Exploring a minibinder interface with YsnE

The target is YsnE, a putative bacterial N-acetyltransferase.

Target sequence: MLHYLRTTSSHSDFVALVRLLDADLKLRDGDDHAFYNQFNSIANIRHALLAYQGDTPVGCGALKAYDEQTLELKRMYVRPEYRRQGIARGLLSELERWAQELGYRQLILETGQAQPEAIALYRHSGWQLIPNYGQYAGVTNSVCMQKLLQP

Starting minibinder, 94 residues: GEELTDEEKRERLEELAEEIKEEAEDEENYVPVPIIVYNKEGKVLGPLDLAVGSEEDLDDYVEAYYELANKYNDILEENDFLPIDPDDQAGIGR

Predicted structure:
Amino acid sequence: MLHYLRTTSSHSDFVALVRLLDADLKLRDGDDHAFYNQFNSIANIRHALLAYQGDTPVGCGALKAYDEQTLELKRMYVRPEYRRQGIARGLLSELERWAQELGYRQLILETGQAQPEAIALYRHSGWQLIPNYGQYAGVTNSVCMQKLLQP
Amino acid sequence: GEELTDEEKRERLEELAEEIKEEAEDEENYVPVPIIVYNKEGKVLGPLDLAVGSEEDLDDYVEAYYELANKYNDILEENDFLPIDPDDQAGIGR
């Protein structure tokens, strides 16, 4: 049975899934890994989401404070064996709902041009392209997107 | 006919990956996009790098990804792999 748990970055299942994510990102990011890895620390993450199939942790995501009205979507992962089952969409939907409950006006994220499957997910979930923000300004391989939240 | 074992399917997947790489080397601009390929039971068999043509317009790039995924779905289904679901293939995000 699929269910979600709202937690923090100290939860051991979240830490374990993030380690799997980091291994995959190292392969995807190649020479750019050192640049991106410095912005992916989970130490400041107070809003972490886990997806469970029964007792098995199968996916995660997180919200990181960006400014007083904006949360950044971070640390999205679904274990390969559990993809193609709508879990990424479910994690995204639950994180968006959580951000709205917390009173934030918008979400932002960054992903890579080499991840068209992620870009497609976000586009079909109502996210829109925005100029690259923060540390990603001027980084040509980064794609930044935004979703405005409704009250 | 006989069903391929998972080991035989992995060998076929390696052959397909080499074919994609050879075709991509004939093109000037592409982005290697790893996807995960599954057997019919949903077991992971391995990654496959698609060679998606570069586009400056993001909508055109996503469309190129969809077109390429659909092209390879015919081949994947002929070999008893699960097809790519381009709307639900995502599984990582920084």

The site includes the target's Met76 to Gly86 loop, its Pro116 to His124 helix, and helical residues around Asp24 and Asp29. The binder meets it mainly with a strand, its second helix and its C-terminal loop. All structures and changes in binding come from calculation, not experiment. Each round mutates the best binder so far, called the template, and is compared with it.

Q: Binder Val33 rests on target Pro116, and binder Asp59 forms a salt bridge with target Arg123. What do V33M and D59W do?

A: Predicted binding is weaker, so the template stays. Met33 keeps its contact, while Trp59 lies against target Ile119, Arg123 and Leu129. The new packing may not repay the lost charge pair, though neither mutation is tested alone.

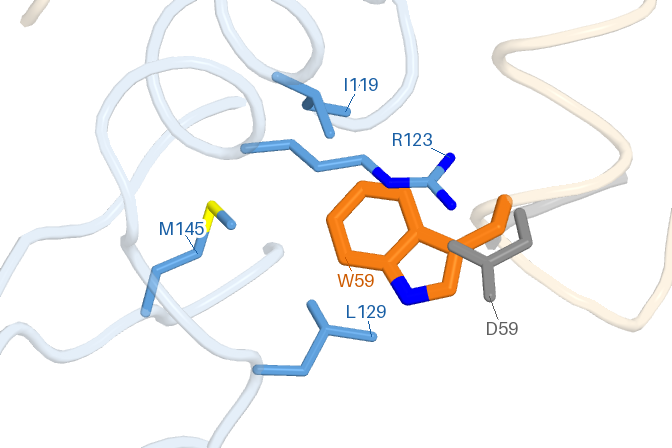
D59W beside target Ile119, Arg123 and Leu129, with the old side chain gray, the new one orange and target residues blue. Only one of the repeated predictions is pictured each time, with dashes for its possible hydrogen bonds; the description keeps to bonds found in a majority of the models.

Q: In the binder's second helix, Val62 touches target Ile119 and Ala120. How does V62Y fare?

A: It is strongly disfavored by the calculation and is dropped. No reliable bound arrangement emerges. Tyrosine is probably too large for this spot between helices.

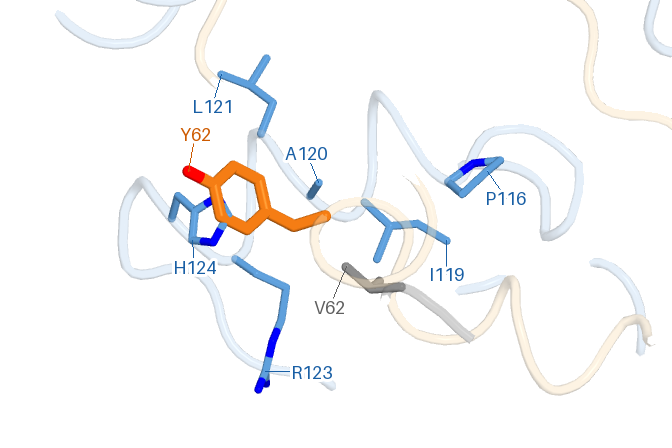
V62Y laid onto the earlier design's pose, near target Ile119, Ala120 and Arg123.

Q: In the binder's tail, Gly91 makes a backbone hydrogen bond with target Val78, and binder Arg94 pairs with target Asp29 and Glu110. What about G91L with R94K?

A: The variant is expected to be a much weaker binder and is set aside. Its placement is uncertain. Leucine could crowd the target loop, or lysine could bridge the two acids less well than arginine.

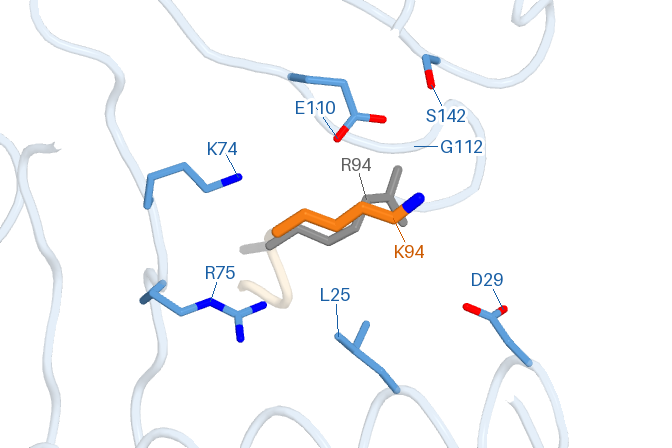
R94K among target Leu25, Asp29, Arg75 and Glu110.

Q: Binder Val31, on the strand, touches target Ala114, while the tail's Gly93 has only a backbone bond to target Met76. What follows from V31I and G93F?

A: The modelled interaction gets stronger, and both mutations enter the template. Ile31 has the same partner as before. Phe93 keeps the backbone bond and nestles among target Met76, Ala88, Ala118, Leu121 and Tyr122. Filling this hydrophobic pocket plausibly helps, although Ile31 may contribute too.

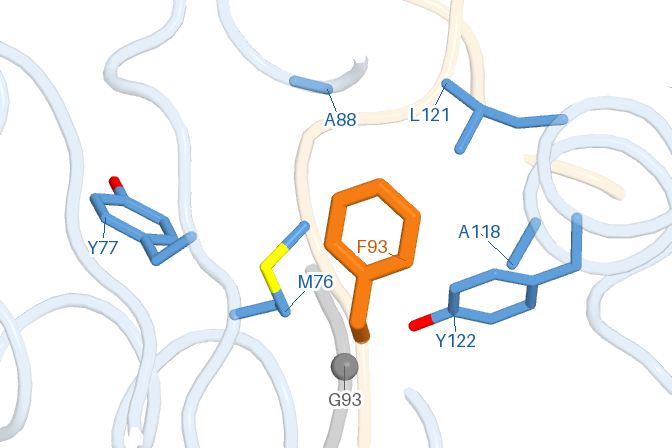
G93F with target Met76, Ala88, Ala118, Leu121 and Tyr122.

Q: Next door, binder Ile92 lies against target Asp24 and Leu25. What does I92T do?

A: It is predicted to be beneficial and is carried forward. Thr92 retains both contacts and adds hydrogen bonds to target Asp24 and Arg83. A branched side chain bearing a hydroxyl seems to suit these charged neighbors better than pure hydrocarbon.

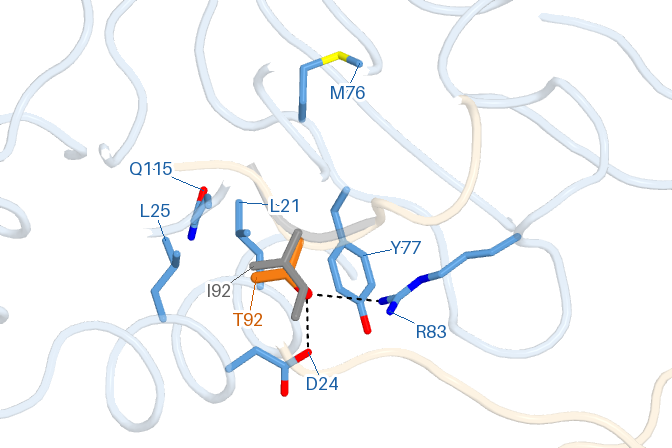
I92T near target Asp24, Leu25 and Arg83.

Q: Binder Gly91 still meets target Val78 through its backbone. What happens with G91A?

A: Predicted binding is much weaker, so glycine stays. Ala91 keeps the backbone bond and touches target Val78 and Arg83, but binder Thr92 loses its hydrogen bond to that arginine. Even a methyl group appears to disturb the close fit.

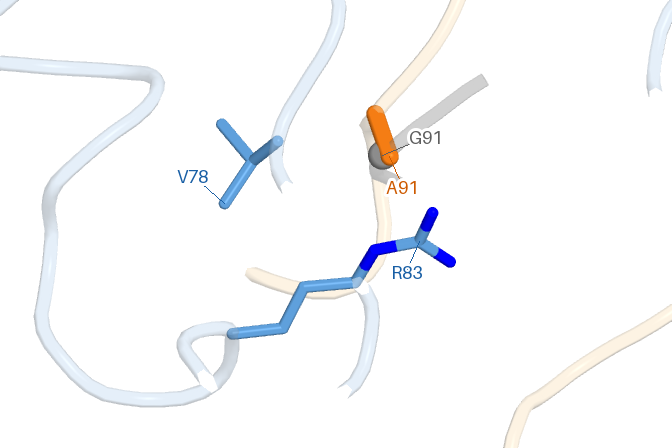
G91A next to target Val78 and Arg83.

Q: Binder Ala90 touches target Glu117 and Ala118. Binder Arg94 holds its salt bridges and hydrogen-bonds to target Tyr36, Thr111 and Asn141. How do A90L and R94A fare?

A: The calculation strongly disfavors the pair, and neither is kept. Leu90 adds contact with target Ala88, while binder Ala94 meets only target Arg75 and Met76. Losing the arginine's polar network is a likely cost, though its share is not isolated.

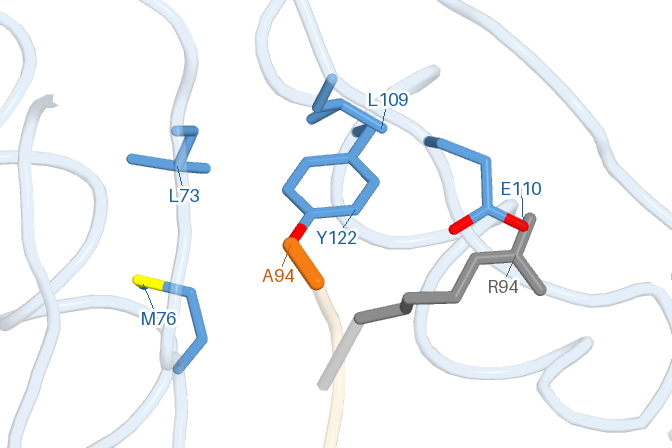
R94A, with the old binder laid onto the new pose, near target Met76, Glu110 and Tyr122.

Q: The binder's helical Leu58 sits on target Ile119, Leu129 and Val143, and its loop residue Pro86 grazes target Glu117 and Ala120. What of L58F with P86I?

A: The modelled interaction gets much weaker, and the template stands. Phe58 retains only target Leu129, and binder Ile86 just brushes target Ala120. The ring may fit poorly, or removing proline may loosen the loop.

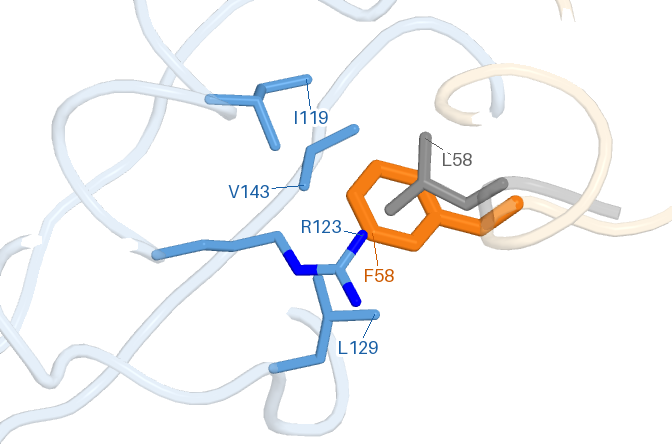
L58F with target Ile119, Leu129 and Val143.

Q: Binder Ile36, on the strand, contacts target Pro80, and binder Val44, in a loop, contacts target Pro80 and Glu81. What do I36V and V44M bring?

A: Together they are predicted to be neutral, and they are not adopted. Both positions keep their partners, suggesting some tolerance for nonpolar side chains of different sizes.

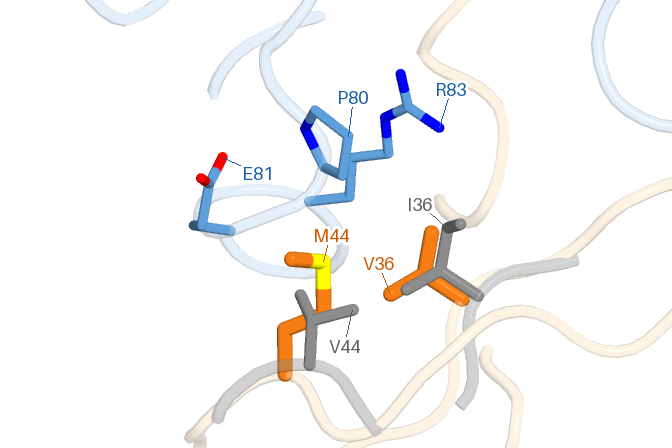
V44M and I36V beside target Pro80, Glu81 and Arg83.

Q: Pro34 of the binder's strand rests on target Arg28, and binder Gly91 bonds to the backbone of target Val78. What comes of P34D with G91K?

A: Predicted binding is far weaker, and both are left behind. The calculation cannot place this variant with confidence. Lysine probably lacks room where even alanine is disfavored, though the aspartate may add to the cost.

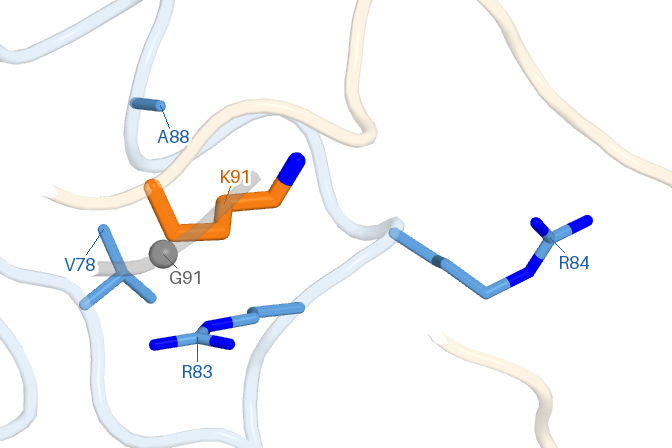
G91K near target Val78, Arg83, Arg84 and Ala88.

Q: Binder Asp59 pairs with target Arg123, while Asp88 in the binder's tail meets target Arg84 and hydrogen-bonds to the backbone of target Gln85 and Gly86. What about D59Y and D88N?

A: A weaker binder is expected, so both aspartates remain. Tyr59 leans on target Arg123 and Leu129 without a salt bridge. Asn88 trades the bonds to target Gln85 and Gly86 for one to target Arg89. Either lost negative charge could be responsible.

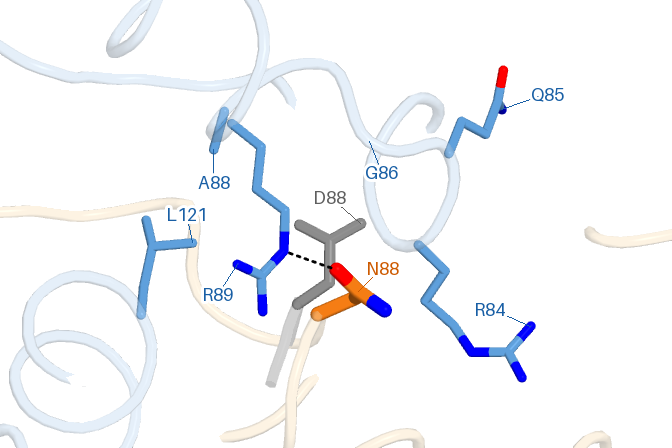
D88N near target Arg84, Gln85, Gly86 and Arg89.

Q: In the binder's tail, Asp87 touches target His124, and binder Phe93 fills the hydrophobic pocket. How do D87E and F93A affect things?

A: The pair is predicted to be deleterious and is discarded. Glu87 gains a salt bridge to target Arg89, but binder Ala93 reaches only Met76 of the target's pocket. Emptying that pocket probably outweighs the new charge pair.

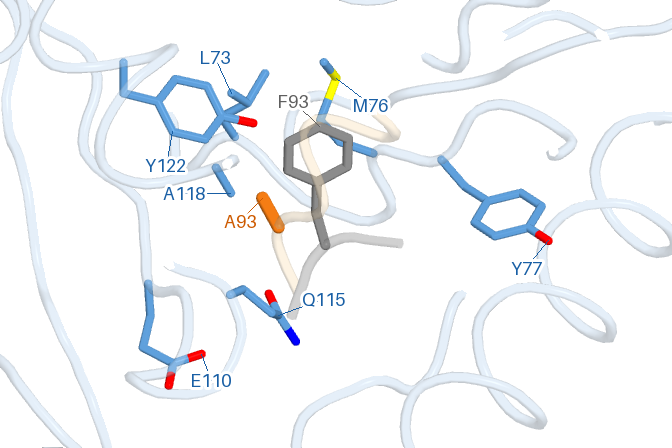
F93A among target Met76, Ala118 and Tyr122.

Q: Binder Asp88 sits against target Arg84 and bonds to the backbone of target Gln85 and Gly86. What does D88K do?

A: The modelled interaction gets much weaker, so aspartate is retained. Lys88 stays with target Arg84 but loses the other backbone partners. Their amide groups likely prefer a carboxylate, which neither lysine nor asparagine supplies.

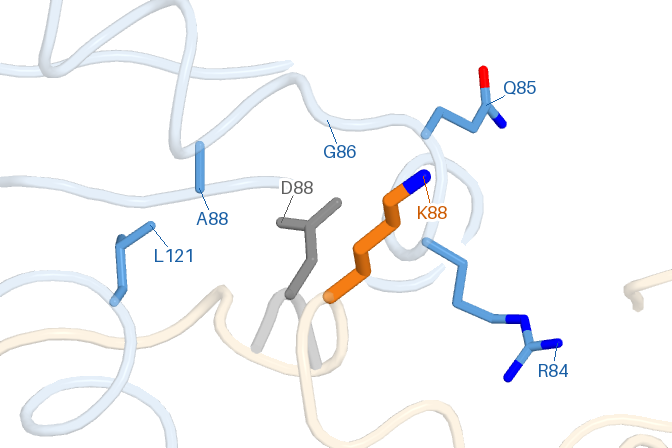
D88K beside target Arg84, Gln85 and Gly86.

Q: Earlier in the same binder loop, Leu82 lies along target Arg84. How does L82E fare?

A: It is disfavored by the calculation and is not kept. Glu82 forms a salt bridge with that arginine, so the contacts do not readily explain the result. An exposed charge pair may be worth less than leucine's packing.

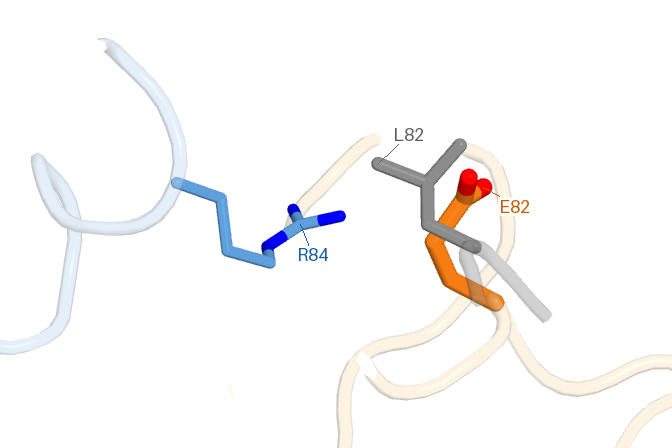
L82E next to target Arg84.

Q: Binder Gly91 has only its backbone bond to target Val78. What about G91M?

A: This variant is expected to be a far weaker binder, leaving the template unchanged. Met91 reaches target Ala88, Ala118 and Leu121, but the backbone bond is gone, as is the bond from binder Thr92 to target Arg83. Making room for a side chain apparently shifts the tail.

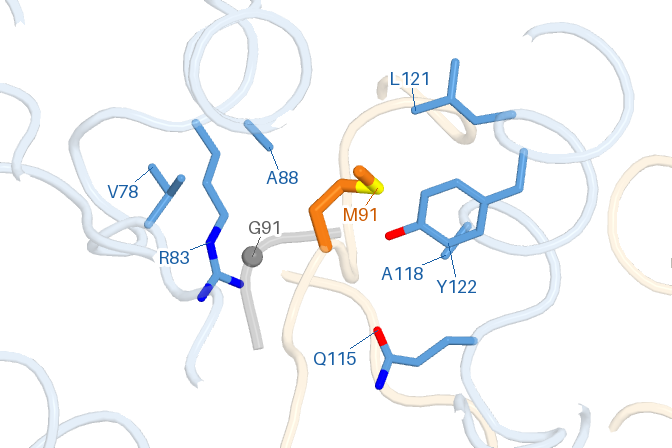
G91M with target Val78, Arg83, Ala88, Ala118 and Leu121.

Q: On the binder's second helix, Leu58 contacts target Ile119, Leu129 and Val143, and binder Tyr61 rests on target Pro116. What do L58V and Y61K bring?

A: Predicted binding is stronger, and both join the template. Val58 keeps the same partners, while Lys61 touches and hydrogen-bonds to target Gln113. Binder Val62 now also reaches target Pro116. Less bulk may let the helix settle more snugly, but neither mutation can be credited alone.

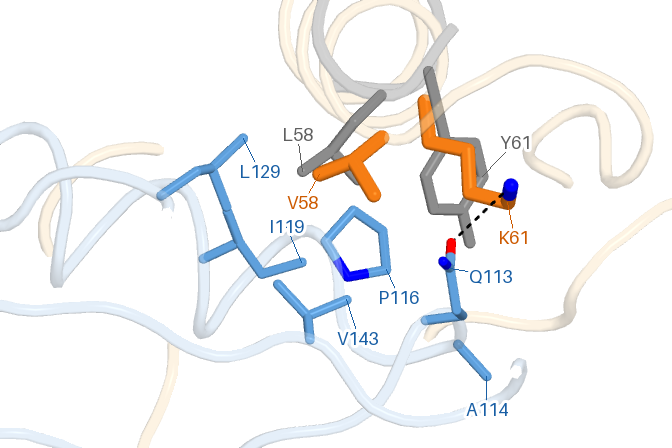
L58V and Y61K near target Gln113, Pro116, Ile119, Leu129 and Val143.

Q: Binder Val33 touches target Pro116 and Glu117, and binder Phe93 occupies its pocket. What follows from V33E with F93A?

A: The pair is predicted to be highly deleterious and is dropped. No dependable complex emerges. The vacated pocket is a likely cause, perhaps compounded by placing a negative charge beside target Glu117.

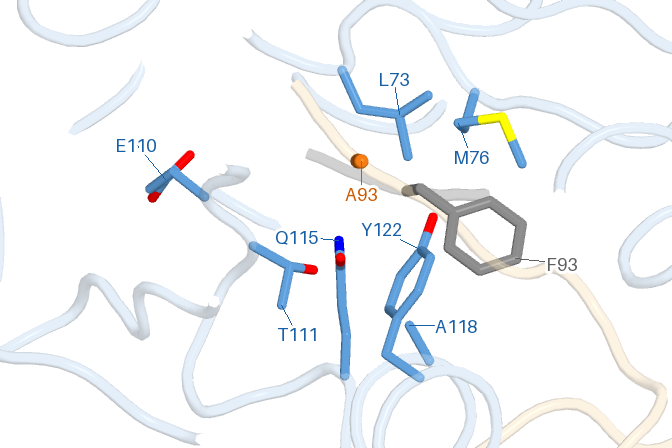
F93A near target Leu73, Met76, Ala118 and Tyr122.

The best design overall carries V31I, L58V, Y61K, I92T and G93F. It is expected to be a much stronger binder than the start, and its interface is modelled with confidence.

Final sequence: GEELTDEEKRERLEELAEEIKEEAEDEENYIPVPIIVYNKEGKVLGPLDLAVGSEEDVDDKVEAYYELANKYNDILEENDFLPIDPDDQAGTFR

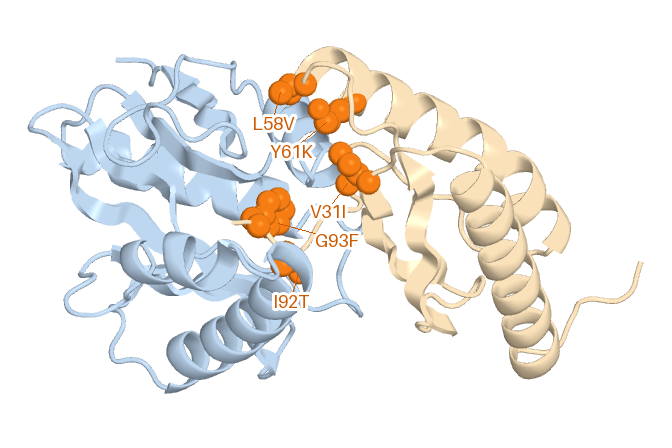
The whole final complex, with the target pale blue, the binder pale orange and side chains that differ from the start as orange spheres.

The predictions favor a binder anchored by its tail: aspartate at 88 for the target's loop backbone, glycine at 91 for a close fit, threonine at 92 between target Asp24 and Arg83, phenylalanine at 93 in the hydrophobic pocket, and arginine at 94 bridging target Asp29 and Glu110. On the second helix they favor compact nonpolar residues at 58 and 62, aspartate at 59 facing target Arg123, and lysine at 61 beside target Gln113. Support for binder positions 58, 59, 61, 93 and 94 comes only from paired mutations. The calculations argue against a side chain at 91, aromatic bulk at 62 and perhaps 58, a positive charge at 88, and trading leucine at 82 for an acid.